# Side-chain replacements in a minibinder against a Synechococcus protein

A phenylalanine in a surface loop was the most distinctive residue of the site on the target, an osmotic signal transduction related protein from Synechococcus. The starting design, a 70-residue helical minibinder, gathered side chains from its first and third helices around this ring.

Target sequence: MMLTNDLITSENVSKDLLKAIYDAAFMETAWDDDGDLKINEDIGCSVFISDNQEKITFLRVFRFEEGVSRADRLEFVNRINDKYSFVRAMLTTYDTLAFDHDLFIKGGISKKNLVLATRFFLSIPLDAINDCGEELVA

Starting design: SEEQRRFIIEVAAEIAVETAFDQLGLNGPESFSDASLAAKASSPEFRAFLRERLSRNFSEEDVDEILAMI

A model of the two together, with the target as the first chain:
């Protein structure tokens, strides 16, 4: 074991460690059907560890209302990115709305910072949607 | 491994106390290694709060081990 008590690093990160941190922070978690970690707080998100273990990604996907044009979807995504930080909004290859955040951990991050970053991520998508075009999202 | 499991239990204990302090407005310390801090976290009311919250996510055996770290 190569980490200190305070840090999550590329060397110690695992789905089990992350789940234990969220569980201990009294957050509701689950494993999805593919064995990936989900946070079932607020709007919810998936939590992924990159293949090279250098970052953790938070991801939440929404659907657009039927009939919203691709041009309107792209303009909406741009409004979100222009107005909000911390998250990236995008139109996916499946024409859905995704919010994500990549948290770089290679240098180490505290366990408290993981929880705070996750809660902050969870707080943004609905505000962004409501502010930039609630009528576009299903 | 037992080493990995024990590490996870230690992590859970640390985070649970920190989270509970934040939620209860106590703004306490972030570490269990300080004996005076462990004494502050020993109150029956605080430990009952922790047990209730941890039991939602951990087995009874794991909760016992987590609380034993505090």
């Amino acid at each position: 074991m190569m980490l200190t008590n305070d840090l999550i690093t590329s060397e110690n990160v695992s789905k089990d460690l992350l789940k234990a941190i969220y569980d201990a922070a009294f957050m509701e978690t689950a494993w999805d059907d593919d064995g990936d970690l989900k946070i079932n707080e607020d709007i919810g998100c998936s939590v992924f560890i990159s293949d090279n273990q250098e970052k953790i990604t938070f991801l939440r996907v929404f659907r657009f209302e039927e009939g919203v044009s691709r041009a309107d979807r792209l303009e909406f995504v741009n409004r979100i990115n222009d107005k909000y930080s911390f998250v990236r909004a995008m139109l996916t290859t499946y024409d859905t709305l995704a919010f994500d955040h990549d948290l770089f951990i290679k240098g180490g991050i505290s366990k408290k910072n993981l929880v705070l970053a996750t809660r902050f991520f969870l707080s943004i998508p609905l505000d962004a949607i409501n502010d930039c075009g609630e009528e576009l999202v299903a | 491994s037992e080493e990995q499991r024990r590490f996870i239990i230690e992590v859970a204990a640390e985070i649970a106390v920190e989270t509970a302090f934040d939620q209860l407005g106590l703004n306490g310390p972030e570490s269990f290694s300080d004996a005076s801090l462990a004494a502050k976290a020993s109150s029956p009311e605080f430990r009952a709060f922790l047990r209730e919250r941890l039991s939602r996510n951990f087995s009874e055996e794991d909760v016992d081990e987590i609380l034993a770290m505090i």

Beyond this residue, Phe26, the binder's first helix ran across a nonpolar target patch formed by Leu17, Ile21, Ala24 and Ala25, and made salt bridges with target Lys111 and Lys112. All structures and binding changes were computed rather than measured, reflecting how a structure prediction model rated each interface. Each round compared a binder variant with the best design so far, called the reference.

## Round 1: Q23N

Binder Gln23, in helix 1, lay against target Phe26. Placed in the reference, Q23N shifted predicted binding unfavorably. The model could not place the variant with confidence. Asparagine keeps the amide but is one methylene shorter, so it may have fallen short of the ring.

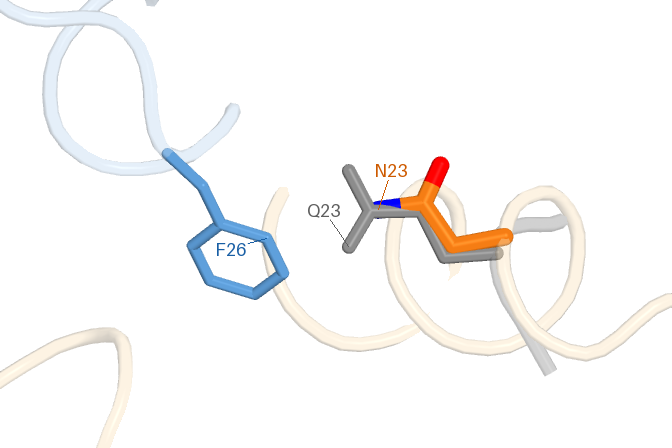
Q23N beside target Phe26, with the old side chain in gray, the new one in orange and the target residue in blue. Throughout, dashed lines are the polar contacts of just the one model drawn; the discussion ignores those that don't recur across predictions.

## Round 2: V11A

Binder Val11, in helix 1, contacted target Leu17, Ile21 and Lys111. The binder with V11A was predicted to outbind the reference and took its place.

Ala11 retained only Lys111, but binder Ile15 gained target Ile21 and Lys112, and binder Phe7 reached target Asn12. Binder Ile15 and Ala16 lost their packing with target Ala25 and Phe26, respectively. Removing the branched side chain probably let the helix settle into a better fit.

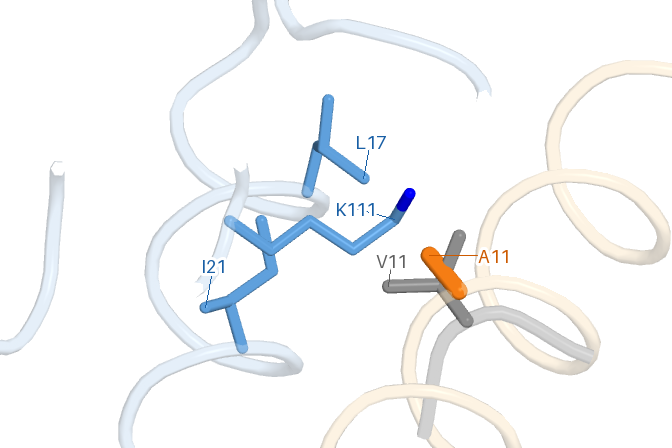
V11A with target Leu17, Ile21 and Lys111.

## Round 3: A11G

A11G removed the methyl group of binder Ala11, which rested on target Lys111. With this replacement made, the binder was expected to bind worse.

Gly11 only grazed Lys111. Binder Ile15 traded target Ile21 for Ala25, and binder Leu54 lost target Ala24, although other contacts formed along helix 1. Glycine probably left too little packing surface, and its flexibility may have weakened the helix.

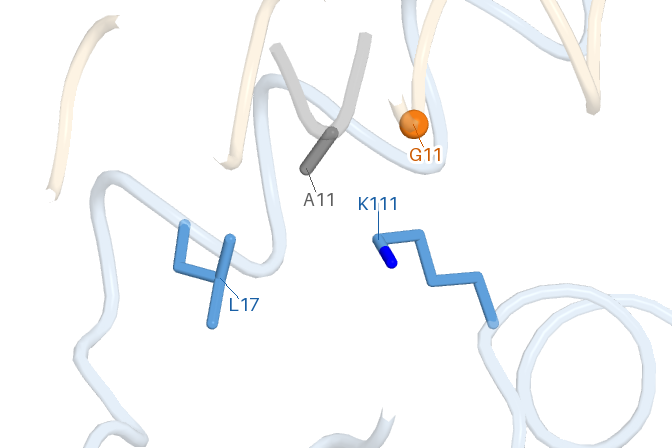
A11G with target Leu17 and Lys111.

## Round 4: I8W/L54I

Binder Ile8, in helix 1, touched target Asp16 and Leu17, while binder Leu54, in helix 3, touched target Ala24 and Phe26. Predicted affinity following I8W/L54I turned out far lower. No reliable binding arrangement emerged. Tryptophan may have been too bulky, or isoleucine's branch near the backbone may have fitted poorly, but the effects could not be separated.

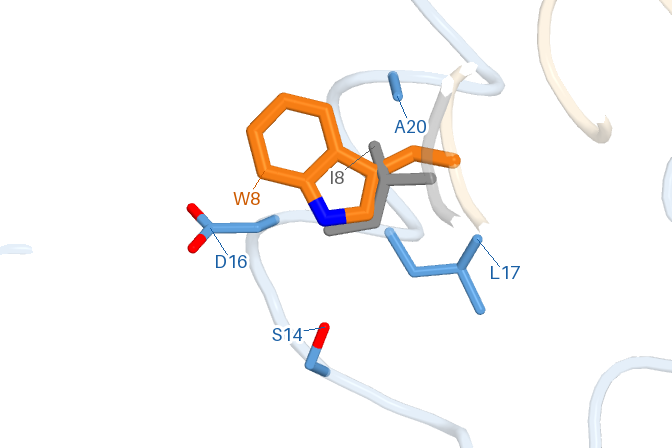
I8W with target Ser14, Asp16, Leu17 and Ala20.

## Round 5: I15Y

Binder Ile15, in helix 1, sat among target Ile21, Ala24, Lys111 and Lys112. For I15Y, the direction of predicted binding was downward.

Tyr15 kept those partners and added target Ala25 and Val115. However, binder Ala11 lost target Lys111, binder Leu54 lost target Ala24, and binder Asn57 lost its hydrogen bond to the backbone of target Asp23. The large ring apparently gained contacts by displacing its neighbors.

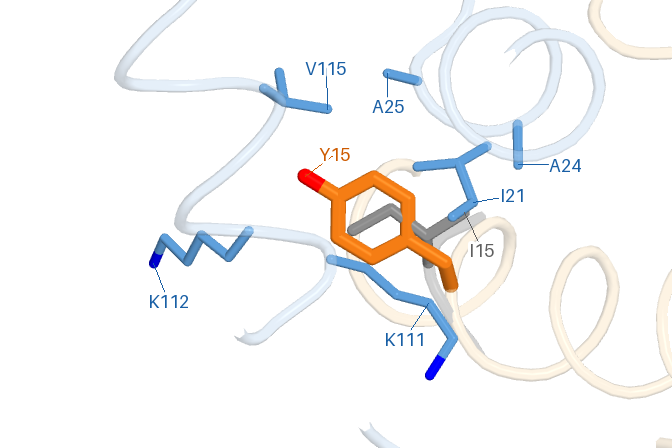
I15Y with target Ile21, Ala24, Ala25, Lys111, Lys112 and Val115.

## Round 6: L54F/N57R

In binder helix 3, Leu54 lay against target Ala24 and Phe26, and Asn57 hydrogen-bonded to the target backbone at Asp23 and Met27. Introduced into the reference, L54F/N57R shifted modelled binding very unfavorably. The complex was too uncertain to assign contacts. Both side chains grew, so either could have crowded the target loop.

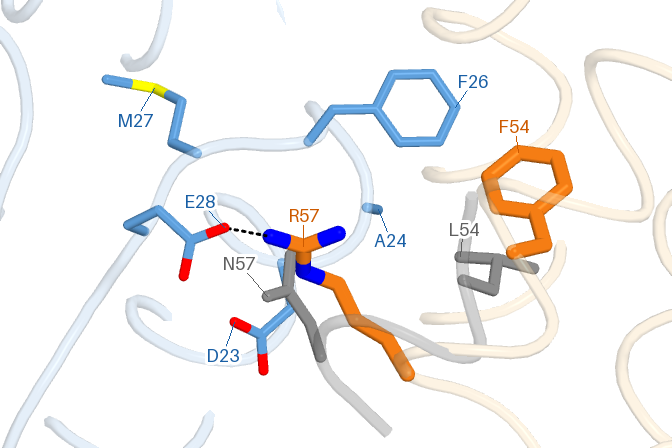
L54F/N57R with target Asp23, Ala24, Phe26, Met27 and Glu28.

## Round 7: I8V/F58Y

Binder Ile8 contacted target Asp16 and Leu17, and Phe58, in a binder loop, covered target Ala20, Asp23 and Ala24. The binder with I8V/F58Y underperformed the reference by a wide margin in the prediction. Its position on the target was unresolved. Valine offers less nonpolar surface, and a tyrosine hydroxyl is costly to bury without a partner, so either replacement may have contributed.

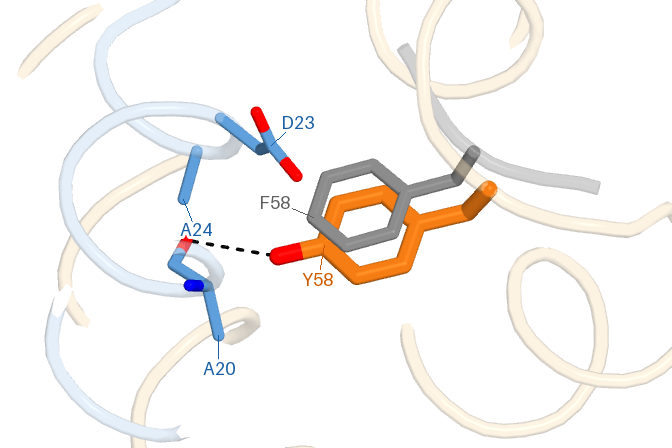
F58Y with target Ala20, Asp23 and Ala24.

## Round 8: A16Q

Binder Ala16, in helix 1, made only glancing contact with target Ala24 and Phe26. Once A16Q was made, the binder was predicted to bind far worse. The model found no dependable placement for it. Alanine probably occupied a space too tight for a longer, polar side chain, so sparse contact need not mean spare room.

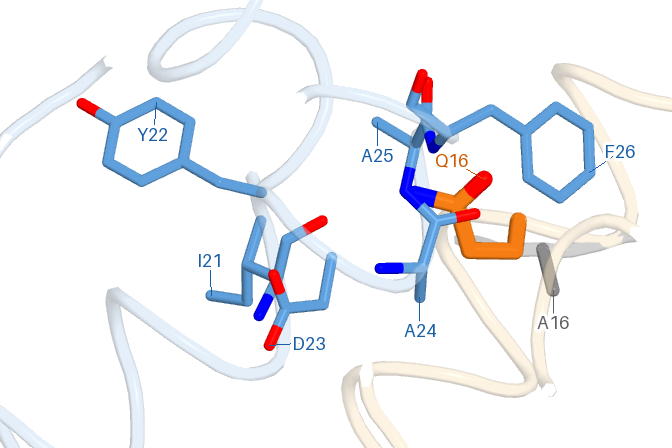
A16Q, laid onto the earlier design's pose, with target residues Ile21 through Phe26.

## Round 9: N57Y

Binder Asn57 leaned on target Asp23 and hydrogen-bonded to the target backbone there and at Met27. Computed affinity following N57Y was much lower. No trustworthy contacts could be read. A rigid aromatic ring was probably unable to reproduce the hydrogen bonds of the compact amide.

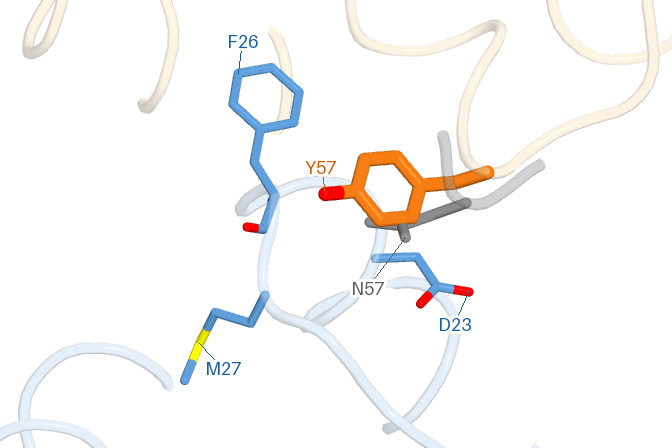
N57Y with target Asp23, Phe26 and Met27.

## Round 10: A11T

Binder Ala11 touched only target Lys111. With A11T, predicted binding moved downward.

Thr11 reached target Leu17 and Ile21 as well, as valine had, while binder Ile15 lost target Ile21 and Lys112. Threonine and valine both branch next to the backbone, and that shape seemed to hold the helix in a poorer position. Alanine apparently balanced their excess bulk against glycine's lack of a side chain.

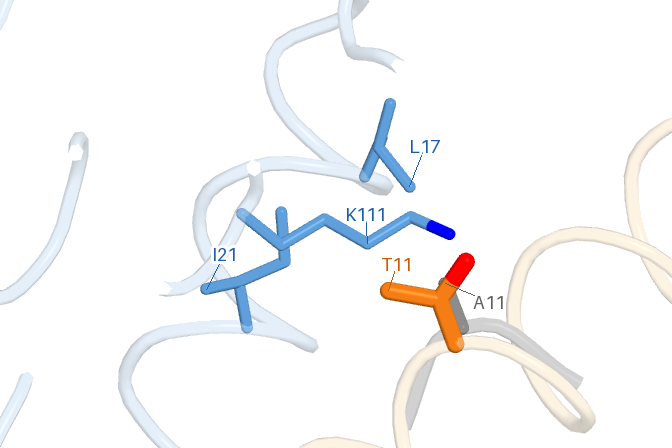
A11T with target Leu17, Ile21 and Lys111.

## Round 11: I15V

I15V removed one carbon from binder Ile15, which contacted target Ile21, Ala24, Lys111 and Lys112. Placed in the reference, it produced a large favorable shift in predicted binding and was carried forward with V11A.

Val15 exchanged target Lys112 for Ala25 and kept its other partners. Binder Phe7 gained target Asp6, while binder Leu54 lost target Ala24. The order of valine over isoleucine over tyrosine suggested a shallow nonpolar hollow suited to a compact side chain.

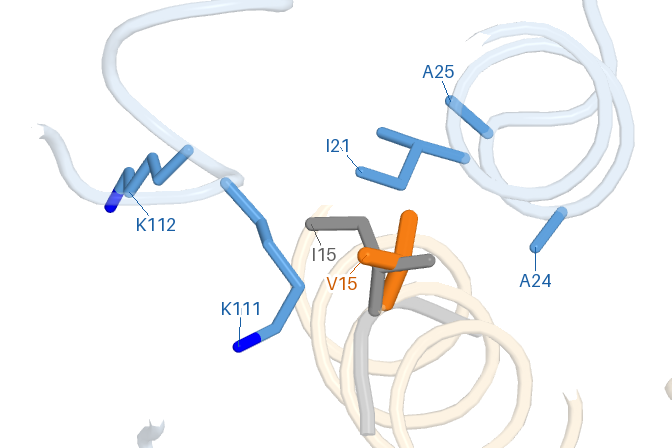
I15V with target Ile21, Ala24, Ala25, Lys111 and Lys112.

## Round 12: M69A

Binder Met69, in helix 4, shared a backbone-to-backbone hydrogen bond with target Met2. The binder with M69A roughly matched the reference in predicted binding and was not retained. Ala69 had no persistent target contact, which suggested that this bond between chain ends contributed little.

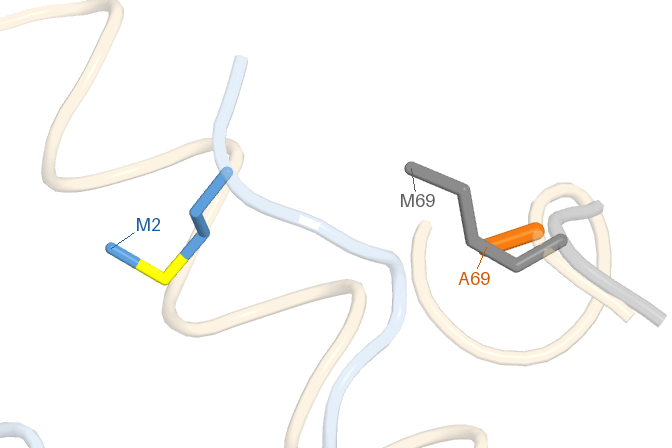
M69A with target Met2.

## Round 13: N57R

Binder Asn57 still hydrogen-bonded to the target backbone at Asp23 and Met27. With N57R alone, the binder was expected to bind about equally well, and the reference stood.

Arg57 lay along target Asp23 and Phe26, bonded to the backbone of Phe26 and Met27, and formed a salt bridge with target Glu28. Binder Ala20 and Leu54 lost Phe26, and binder Glu10 approached the like-charged target Asp6, so gains and losses may have cancelled. The result cast suspicion on L54F in round 6, although the reference had since changed.

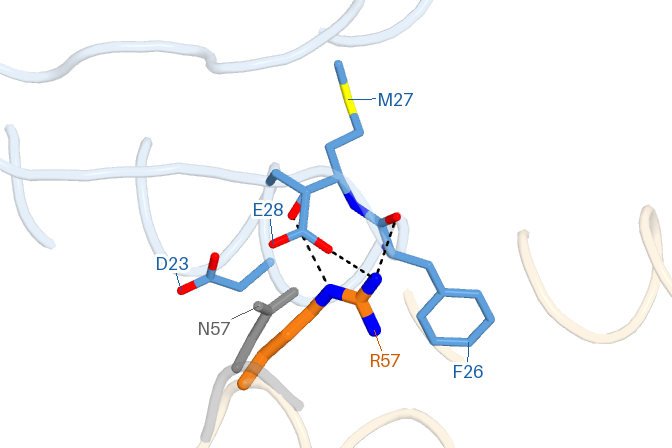
N57R with target Asp23, Phe26, Met27 and Glu28.

## Round 14: F7M/I70K

Binder Phe7, in helix 1, rested on target Asp6, Asn12 and Leu17, while the binder's terminal Ile70 brushed target Met1. Modelled affinity following F7M/I70K turned out far lower.

Met7 kept only Asn12, and Lys70 had no lasting target contact. Losing the broad aromatic face was a plausible cause, but neither replacement was tested alone.

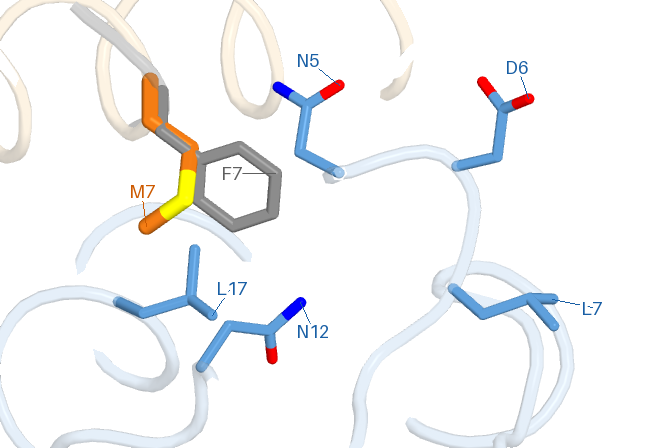
F7M with target Asp6, Asn12 and Leu17.

## Round 15: F49Y

Binder Phe49, in helix 3, lay just within reach of target Phe26. For F49Y, predicted binding showed no clear movement, and the reference was kept. Tyr49 made the same marginal contact, so its hydroxyl probably added nothing at the interface.

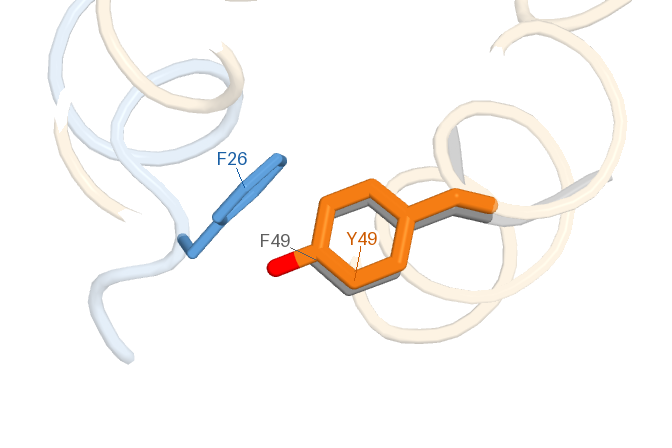
F49Y with target Phe26.

## Round 16: A41T/M69A

Binder Ala41, in helix 2, had no consistent target contact, and binder Met69 made its backbone hydrogen bond with target Met2. Placed in the reference, A41T/M69A shifted predicted binding favorably, and both replacements were carried forward.

Each new residue only skimmed target Met1. Binder Glu14, however, gained contact with Met1 and a hydrogen bond to target Thr4, and binder Pro29 met target Leu3. Because M69A alone had been neutral, A41T probably mattered, by itself or in combination. The target's N-terminus may have settled better against the binder, though the direct contacts did not explain how.

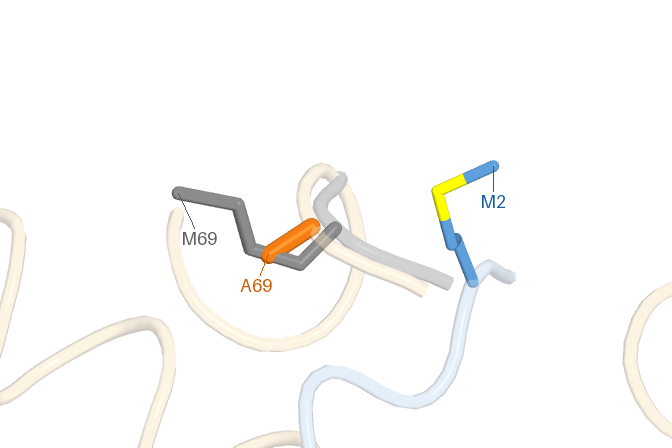
M69A with target Met2.

## Round 17: F7W

F7W enlarged the ring of binder Phe7, which contacted target Asp6, Asn12 and Leu17. The resulting binder was predicted to underperform the reference.

Trp7 exchanged target Asp6 for Thr4. Binder Glu14 lost its hydrogen bond to Thr4, and both it and binder Val17 lost target Met1. The larger ring probably disturbed the target's N-terminal segment.

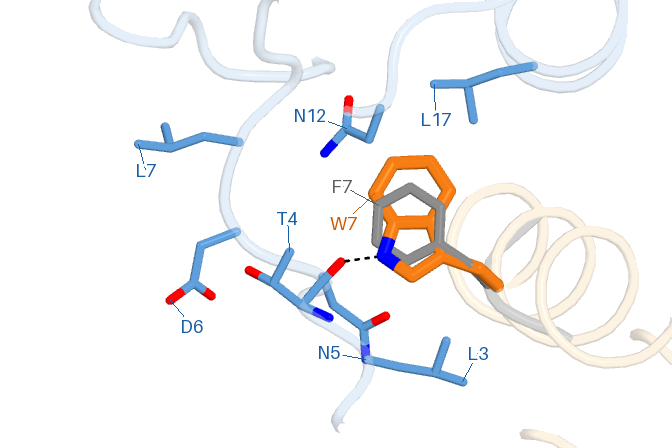
F7W with target Thr4, Asp6, Asn12 and Leu17.

## Final design and target preferences

The best design carried V11A/I15V/A41T/M69A. Its interface was modelled with confidence, and it was predicted to bind far better than the starting design.

Final sequence: SEEQRRFIIEAAAEVAVETAFDQLGLNGPESFSDASLAAKTSSPEFRAFLRERLSRNFSEEDVDEILAAI

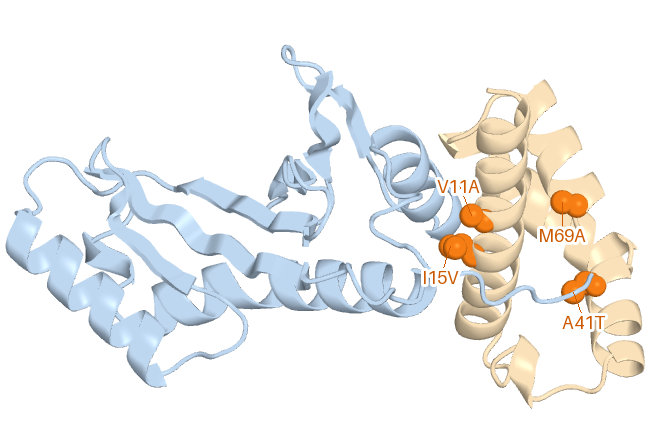
The final complex, with the target in pale blue, the binder in pale orange and the side chains that differ from the start as orange spheres.

The predictions favored compact nonpolar side chains where binder helix 1 crossed target Ile21, Ala24 and Lys111: alanine at position 11 and valine at 15. They disfavored glycine or branching at 11, tyrosine at 15 and glutamine in place of Ala16. Phenylalanine suited binder position 7, against target Leu17, better than tryptophan did. Binder Glu14 paired with target Lys111 and, in the favored Thr41/Ala69 combination, also engaged the target's N-terminus.

Around target Phe26, the predictions favored glutamine over asparagine at binder position 23, and a side chain able to hydrogen-bond to the target backbone at 57, where asparagine or arginine served and tyrosine did not. Binder Ile8, Leu54 and Phe58 supplied nonpolar packing and appeared safest left intact, although they were replaced only in pairs. Across the core of the site, close fit was favored over added bulk, even when a larger residue touched more of the target.